The binder covered a patch of β-strands and loops on its target, a tail protein from metagenomes (possibly a single domain of it). This surface mixed aromatic rings with polar and charged side chains.

Target sequence: MNISSGKLGASALVYTGRCRLKSVVFVADEAKFPTITVEDNITSAGTNIRSFGRAAGGVAATGGACNFIQKWTEEDNLICDNGIYATLSAAEGDYIIEFEKL

Starting binder, a 92-residue minibinder: SKNRIYLRNQLEGESQFLANLAKLPDEVLGGISKKFAEEAAELVERKIKKAKTEKELKKVIAVVIDILKDMRKKTKNKELKNFLSEEIKLLQ

Predicted structure:
């Protein structure tokens, strides 16, 4: 069963415990360059498992939003042994993380 | 094998960032060509898909670093320039 963090706009401990990471969606504010870093950790000070990089904000003339979307399949089986900690570099974007408890 | 997945995750983020740059107004890009950003995104994505080993993924990271350094040199946008510097540092 996939569990959603809901929409978050600040750094957060998303989950404590063993889990399977399913997706990260990150949308930067227009013309901003925030980053989202998602770690297999319960604090931001632990081993950095992943930085998932960036959205640059903005709406193209044809109306597209700039998003960062990453999803992992059952075959990828991306396990977090400790939890999910998300670090947002500035309050200039929002993210949603989906995971499965193990 | 975990290192391979982690490197791929990071590179996918870089590929999406480059593609997003291509969608921004010229004013925000501050001298970076949309065509260059679009071509860089496509190149990096192709290299990620072709890379099967950790060694190959590290070579793709080196390509991304070179692209980011070139864009940092070209852009007049101070906020973007600072972001690119932090991104390069992260990849090194």

Every structure and outcome here was computed by a predictive model, not measured in an assay.

Initially, on binder helix 1, Asn9 hydrogen-bonded to target Gln70 and Trp72, while Gln16 lay against target Phe68 and bonded to the Ile69 backbone. On helix 4, binder Leu80 and Phe83 touched target Phe33, and binder Glu87 formed a salt bridge with target Arg54. All replacements were made in the binder, and each design was compared with the baseline, the best design up to that point.

Design 1 carried Tyr6 to Glu, Asn9 to Ser, Gln16 to Trp and Leu24 to Arg; predicted affinity fell far below the baseline. The binder could not be placed reliably. Three helix 1 contact residues had changed, and a charge had replaced the loop leucine beside target Phe33, so no single cause could be assigned.

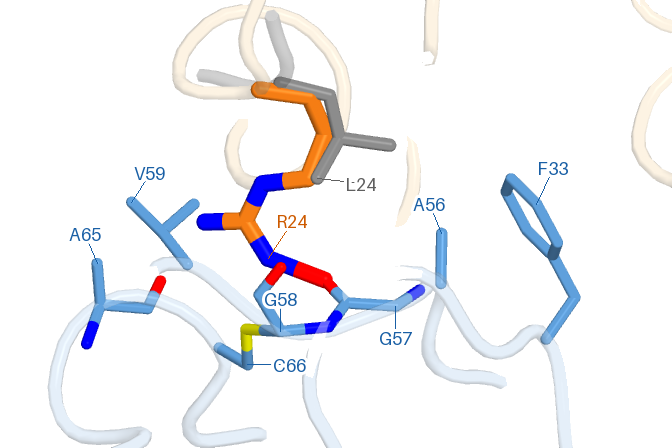
Binder Leu24 to Arg near target Phe33, Ala56 and Cys66, with the old side chain gray, the new one orange and target residues blue. Each close-up shows one of several predicted models, with close polar atoms joined by dashes; the discussion ignores those that don't recur across predictions.

Following Gln16 to Thr, Asn20 to Asp and Leu80 to Val, design 2 showed severely impaired predicted binding. Its position was also uncertain. The shorter threonine and valine may have fallen short of target Ile69 and Phe33, and aspartate brought a charge where asparagine had rested against target Cys66.

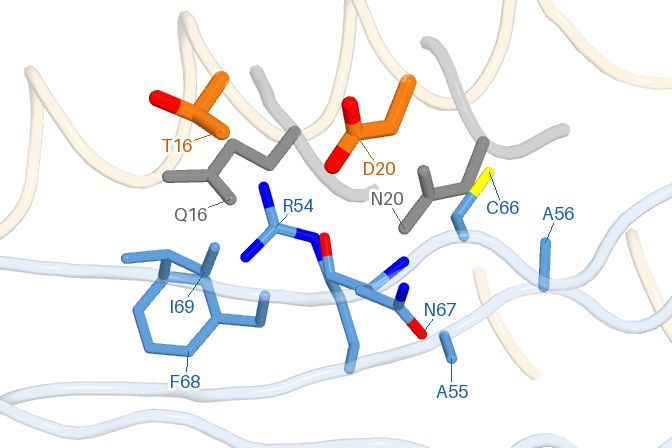
Binder Asn20 to Asp and Gln16 to Thr, with target Cys66, Phe68 and Ile69.

With Lys23 to Asn, Val28 to Glu and Glu87 to Leu present in design 3, the binder's hold was expected to loosen greatly. No dependable pose emerged. Of the original residues, only Glu87 had made substantial contact, so removing the charge partner of target Arg54 was a plausible cause.

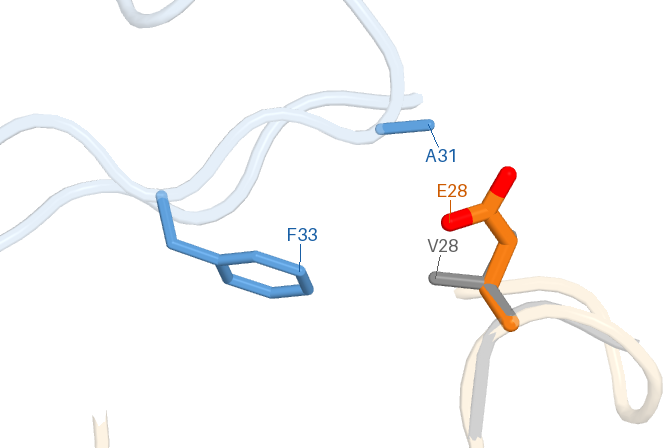
Binder Val28 to Glu, overlaid on the earlier pose beside target Ala31 and Phe33.

Design 4 carried Asn9 to Ser, Ser15 to Arg, Asp26 to Pro and Phe83 to His; predicted affinity increased. The smaller Ser9 kept a hydrogen bond to target Trp72 and made a backbone hydrogen bond with Gln70. His83 gave up packing against target Thr35 and Arg54, but stayed on Phe33 and bonded to its backbone, which a phenylalanine ring cannot do. Binder positions 15 and 26 made no lasting contact. All four replacements entered the baseline, their contributions unresolved.

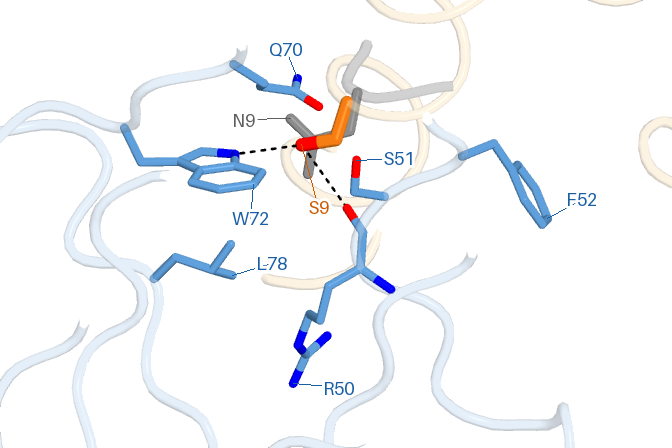
Binder Asn9 to Ser, with target Phe52, Gln70 and Trp72.

Following Ile5 to Ser, Glu12 to Leu, Phe17 to Val and Val28 to Met, design 5 showed impaired modelled binding. On helix 1, Ser5 only grazed target Asp76 and Leu78, where isoleucine had packed, and Leu12 largely lost contact with target Gln70. Added packing by Val17 on target Ala55, and by Met28 on target Ala31 and Phe33, apparently did not compensate.

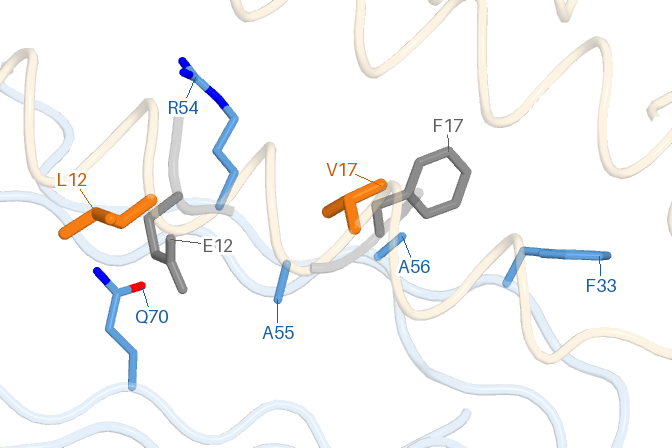
Binder Phe17 to Val and Glu12 to Leu, with target Ala55, Ala56 and Gln70.

With Met71 to Leu, Lys74 to Glu and Leu90 to Phe in design 6, the hold was predicted to tighten. On helix 4, Phe90 kept leucine's contact with target Arg54 and also reached Ser51, while binder Val28 settled against target Phe33. Aromatic rings pack well against arginine, which may have helped, although the two helix 3 replacements, away from the interface, could also have contributed. All three were carried forward.

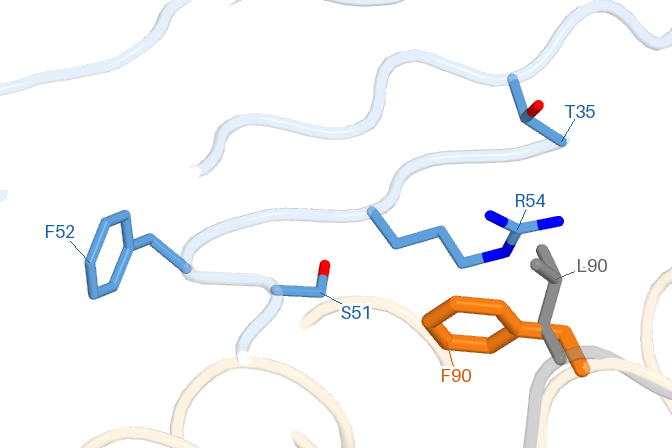
Binder Leu90 to Phe, with target Ser51 and Arg54.

Design 7 carried Ser9 to Asn, Phe17 to Trp and Glu79 to Ser; computed affinity decreased. Asn9 and Trp17 added hydrogen bonds to the target backbone at Phe52 and Gly57, but Ser79 lost glutamate's salt bridge with target Lys32. The binder also shifted, and its Ile5, Tyr6 and Glu87 stopped packing against target Asp76, Leu78 and Arg54, respectively. These losses seemingly outweighed the new bonds.

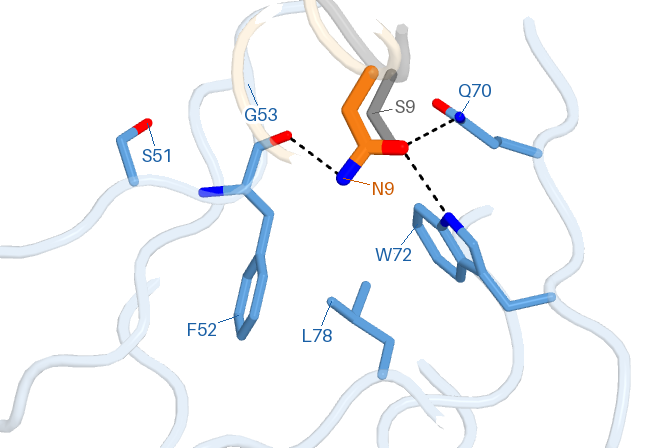
Binder Ser9 to Asn, with target Phe52, Gln70 and Trp72.

Following Ser9 to Lys, Lys23 to Pro, Glu87 to Asp and Phe90 to Ala, design 8 showed much weaker predicted binding. Lys9 gained a salt bridge with target Asp76, and Asp87 kept the one with Arg54. However, Asp87 no longer packed against that arginine, Ala90 missed target Ser51, and binder Lys2 lost its bridge to target Asp81. Proline, lacking a backbone NH, may also have disturbed helix 1.

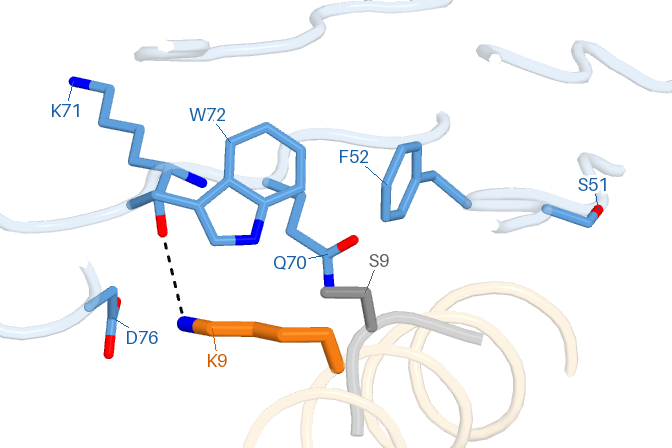
Binder Ser9 to Lys, with target Gln70, Trp72 and Asp76.

With Ser9 to Asn, Val28 to Lys and Asn82 to Lys in design 9, the hold was expected to loosen. In the loop, Lys28 gave up valine's nonpolar packing against target Ala31 and Phe33, while binder position 82 stayed off the interface. Asn9 again bonded to the target Phe52 backbone, and the same packing by binder Ile5, Tyr6 and Glu87 vanished as in design 7, suggesting that asparagine altered how the binder sat.

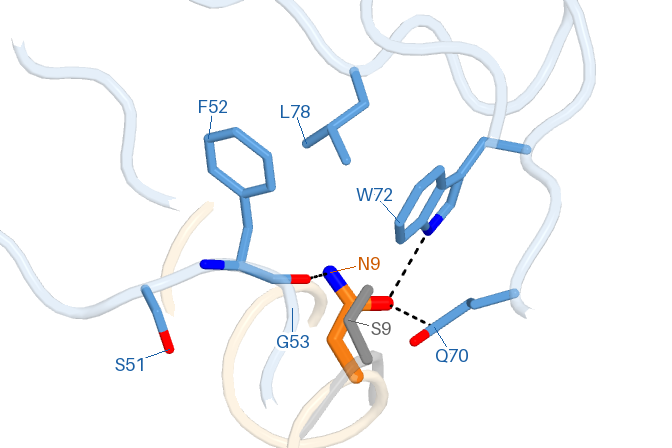
Binder Ser9 to Asn beside target Phe52, Trp72 and Leu78.

Design 10 carried Glu38 to Ala, Leu43 to Lys, Glu56 to Asp and Ser85 to Asp; predicted affinity rose above the baseline. These positions, spread over helices 2, 3 and 4, had no persistent target contact before or after, so contacts did not explain the gain. All four replacements were kept.

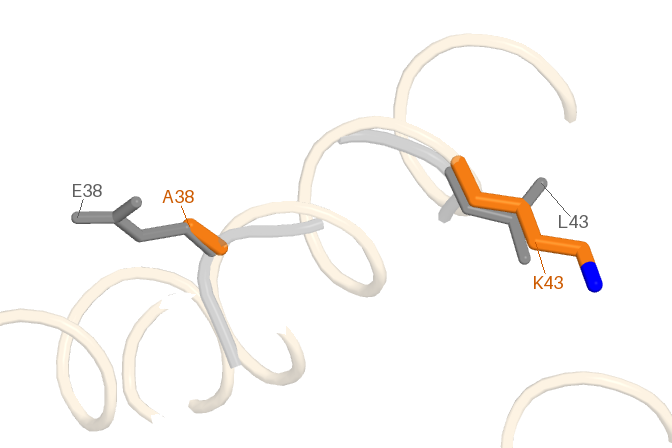
Binder Glu38 to Ala and Leu43 to Lys, with no target residue near enough to draw.

Following Ser9 to Gly, Leu24 to Ile and Glu87 to Val, design 11 showed greatly impaired modelled binding. Gly9 lost the hydrogen bonds to target Gln70 and Trp72, and the uncharged Val87 let go of target Arg54. Ile24 touched target Gly58 instead of Phe33, which also lost binder Val28 but gained Leu29. Several parts of the interface thus suffered together.

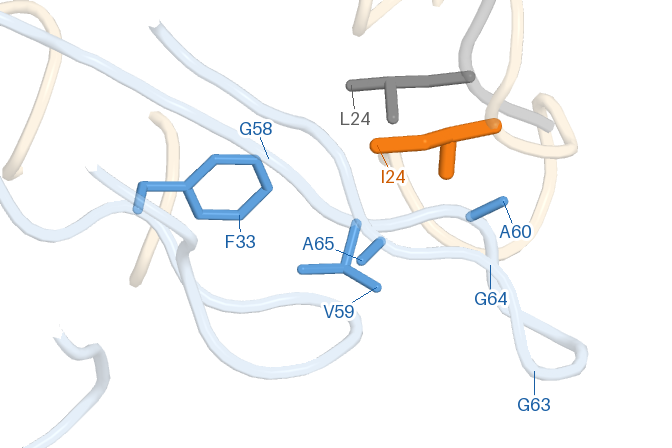
Binder Leu24 to Ile, with target Phe33 and Gly58.

With Lys2 to Ile, Ile5 to Met, Leu80 to Phe and Glu87 to Gln in design 12, the hold was predicted to loosen sharply. The complex had no trustworthy arrangement. The charges that had paired with target Asp81 and Arg54 were both gone, a likely cost, and side chains that had fitted against target Trp72 and Phe33 had changed shape.

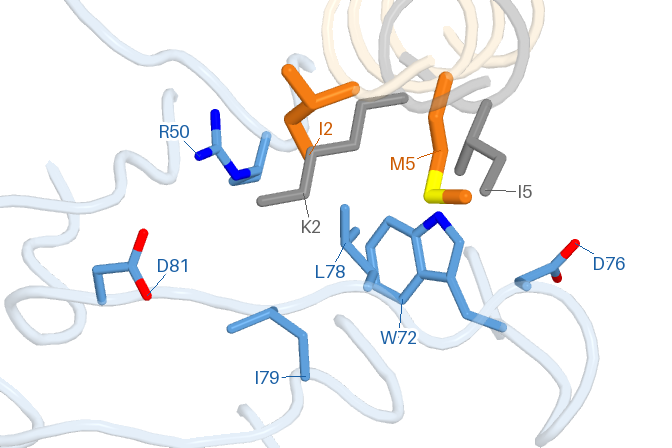
Binder Ile5 to Met and Lys2 to Ile, with target Trp72, Leu78 and Asp81.

Design 13 carried Glu12 to Met, Val28 to Ile and Glu87 to Gln; computed affinity dropped steeply. Placement was again uncertain. Glu12 had only brushed target Gln70, and the loop replacement beside target Phe33 was conservative. Suspicion therefore fell on Gln87, which resembled glutamate in size but offered target Arg54 no opposite charge.

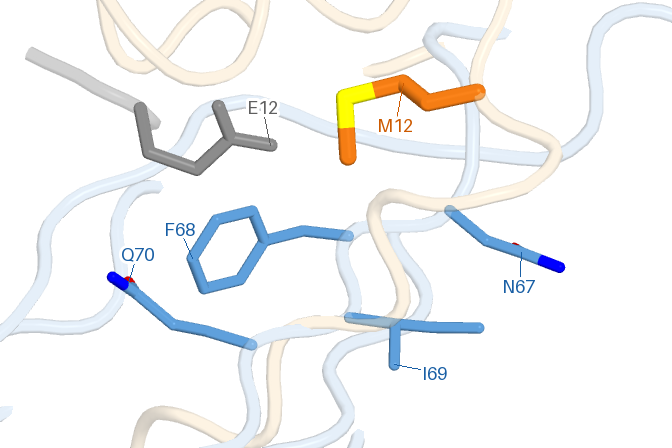
Binder Glu12 to Met, overlaid on the earlier pose near target Phe68 and Gln70.

Following Lys2 to Met, Glu14 to Asp, Leu21 to Ile and Lys23 to Ile, all on helix 1, design 14 showed weaker predicted binding. Met2 traded the salt bridge with target Asp81 for packing against Phe52, and Ile23 lost lysine's contact with target Cys66. Either could have mattered, whereas binder positions 14 and 21 hardly met the target.

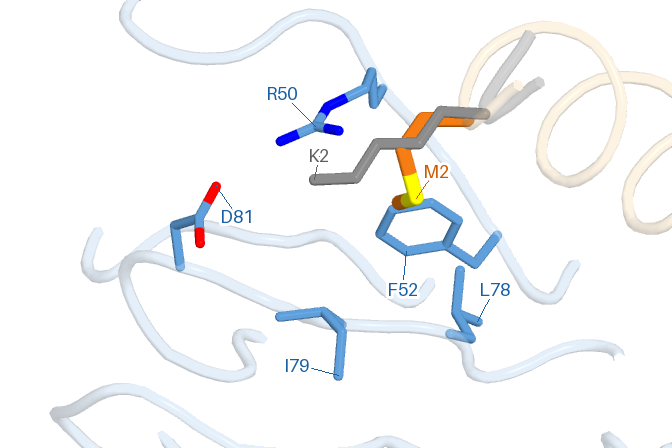
Binder Lys2 to Met, with target Phe52 and Asp81.

With Lys2 to Leu, Leu80 to Tyr and His83 to Tyr in design 15, the hold was expected to become far looser. Tyr80 still touched target Phe33, but Tyr83 lost histidine's backbone bond and most of its packing, and binder Leu24 left Phe33. Two bulky rings may have crowded this site. The salt bridges to target Asp81 and Lys32 also disappeared.

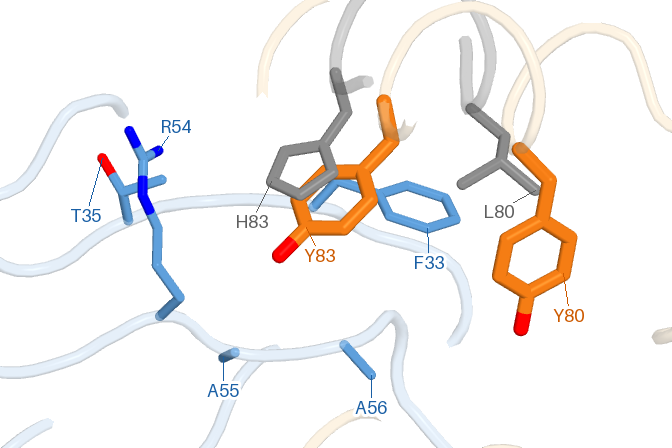
Binder His83 to Tyr and Leu80 to Tyr, with target Phe33 and Ala56.

Design 16 carried Ser9 to Asn, Glu42 to Arg, Glu74 to Lys and Phe90 to Glu; predicted affinity decreased. Asn9 once more reached the target Phe52 backbone while binder Ile5 lost target Asp76. Glu90 lay against target Arg54, as phenylalanine had, without forming a salt bridge, and binder positions 42 and 74 remained off the interface. The recurring loss at Ile5 suggested that serine fitted position 9 better.

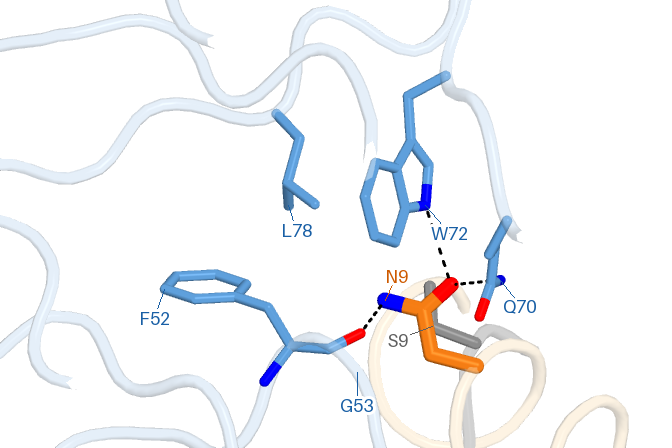
Binder Ser9 to Asn near target Phe52, Gln70 and Trp72.

The best overall was design 10, which accumulated the replacements of designs 4, 6 and 10. It was predicted to bind far better than the start, with a confidently modelled interface.

Final sequence: SKNRIYLRSQLEGERQFLANLAKLPPEVLGGISKKFAAEAAEKVERKIKKAKTEKDLKKVIAVVIDILKDLRKETKNKELKNHLDEEIKFLQ

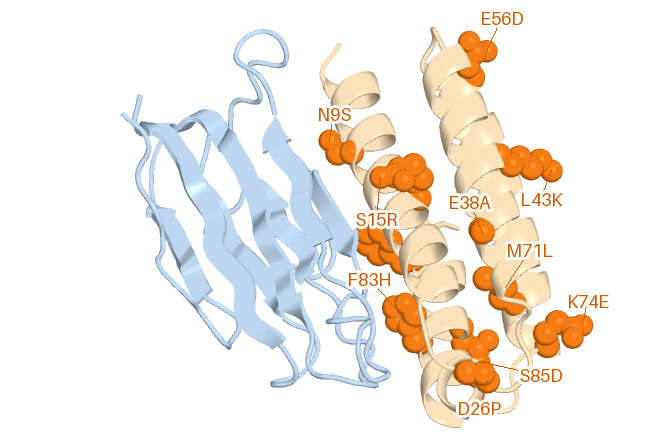
The final complex, with the target pale blue, the binder pale orange and side chains that differ from the start as orange spheres.

Because replacements always came in groups, the preferences of single positions remained inferences. On binder helix 4, the predictions favored Glu87, with both the charge and the length to engage target Arg54; every design that replaced it fared far worse. They also favored aromatic Phe90 beside that arginine and acidic Glu79 near target Lys32. Around target Phe33, they preferred a hydrogen-bonding His83 and moderately sized nonpolar side chains at binder Leu24, Val28 and Leu80.

On binder helix 1, the predictions favored positive Lys2 opposite target Asp81, nonpolar Ile5 against target Trp72 and Leu78, and small, polar Ser9 at target Gln70 and Trp72, with the amides of binder Gln16 and Asn20 bonding to the target backbone. They disfavored designs that removed the salt bridges, enlarged or deleted the side chain of Ser9, or put charges or bulky rings in place of the aliphatic residues around target Phe33.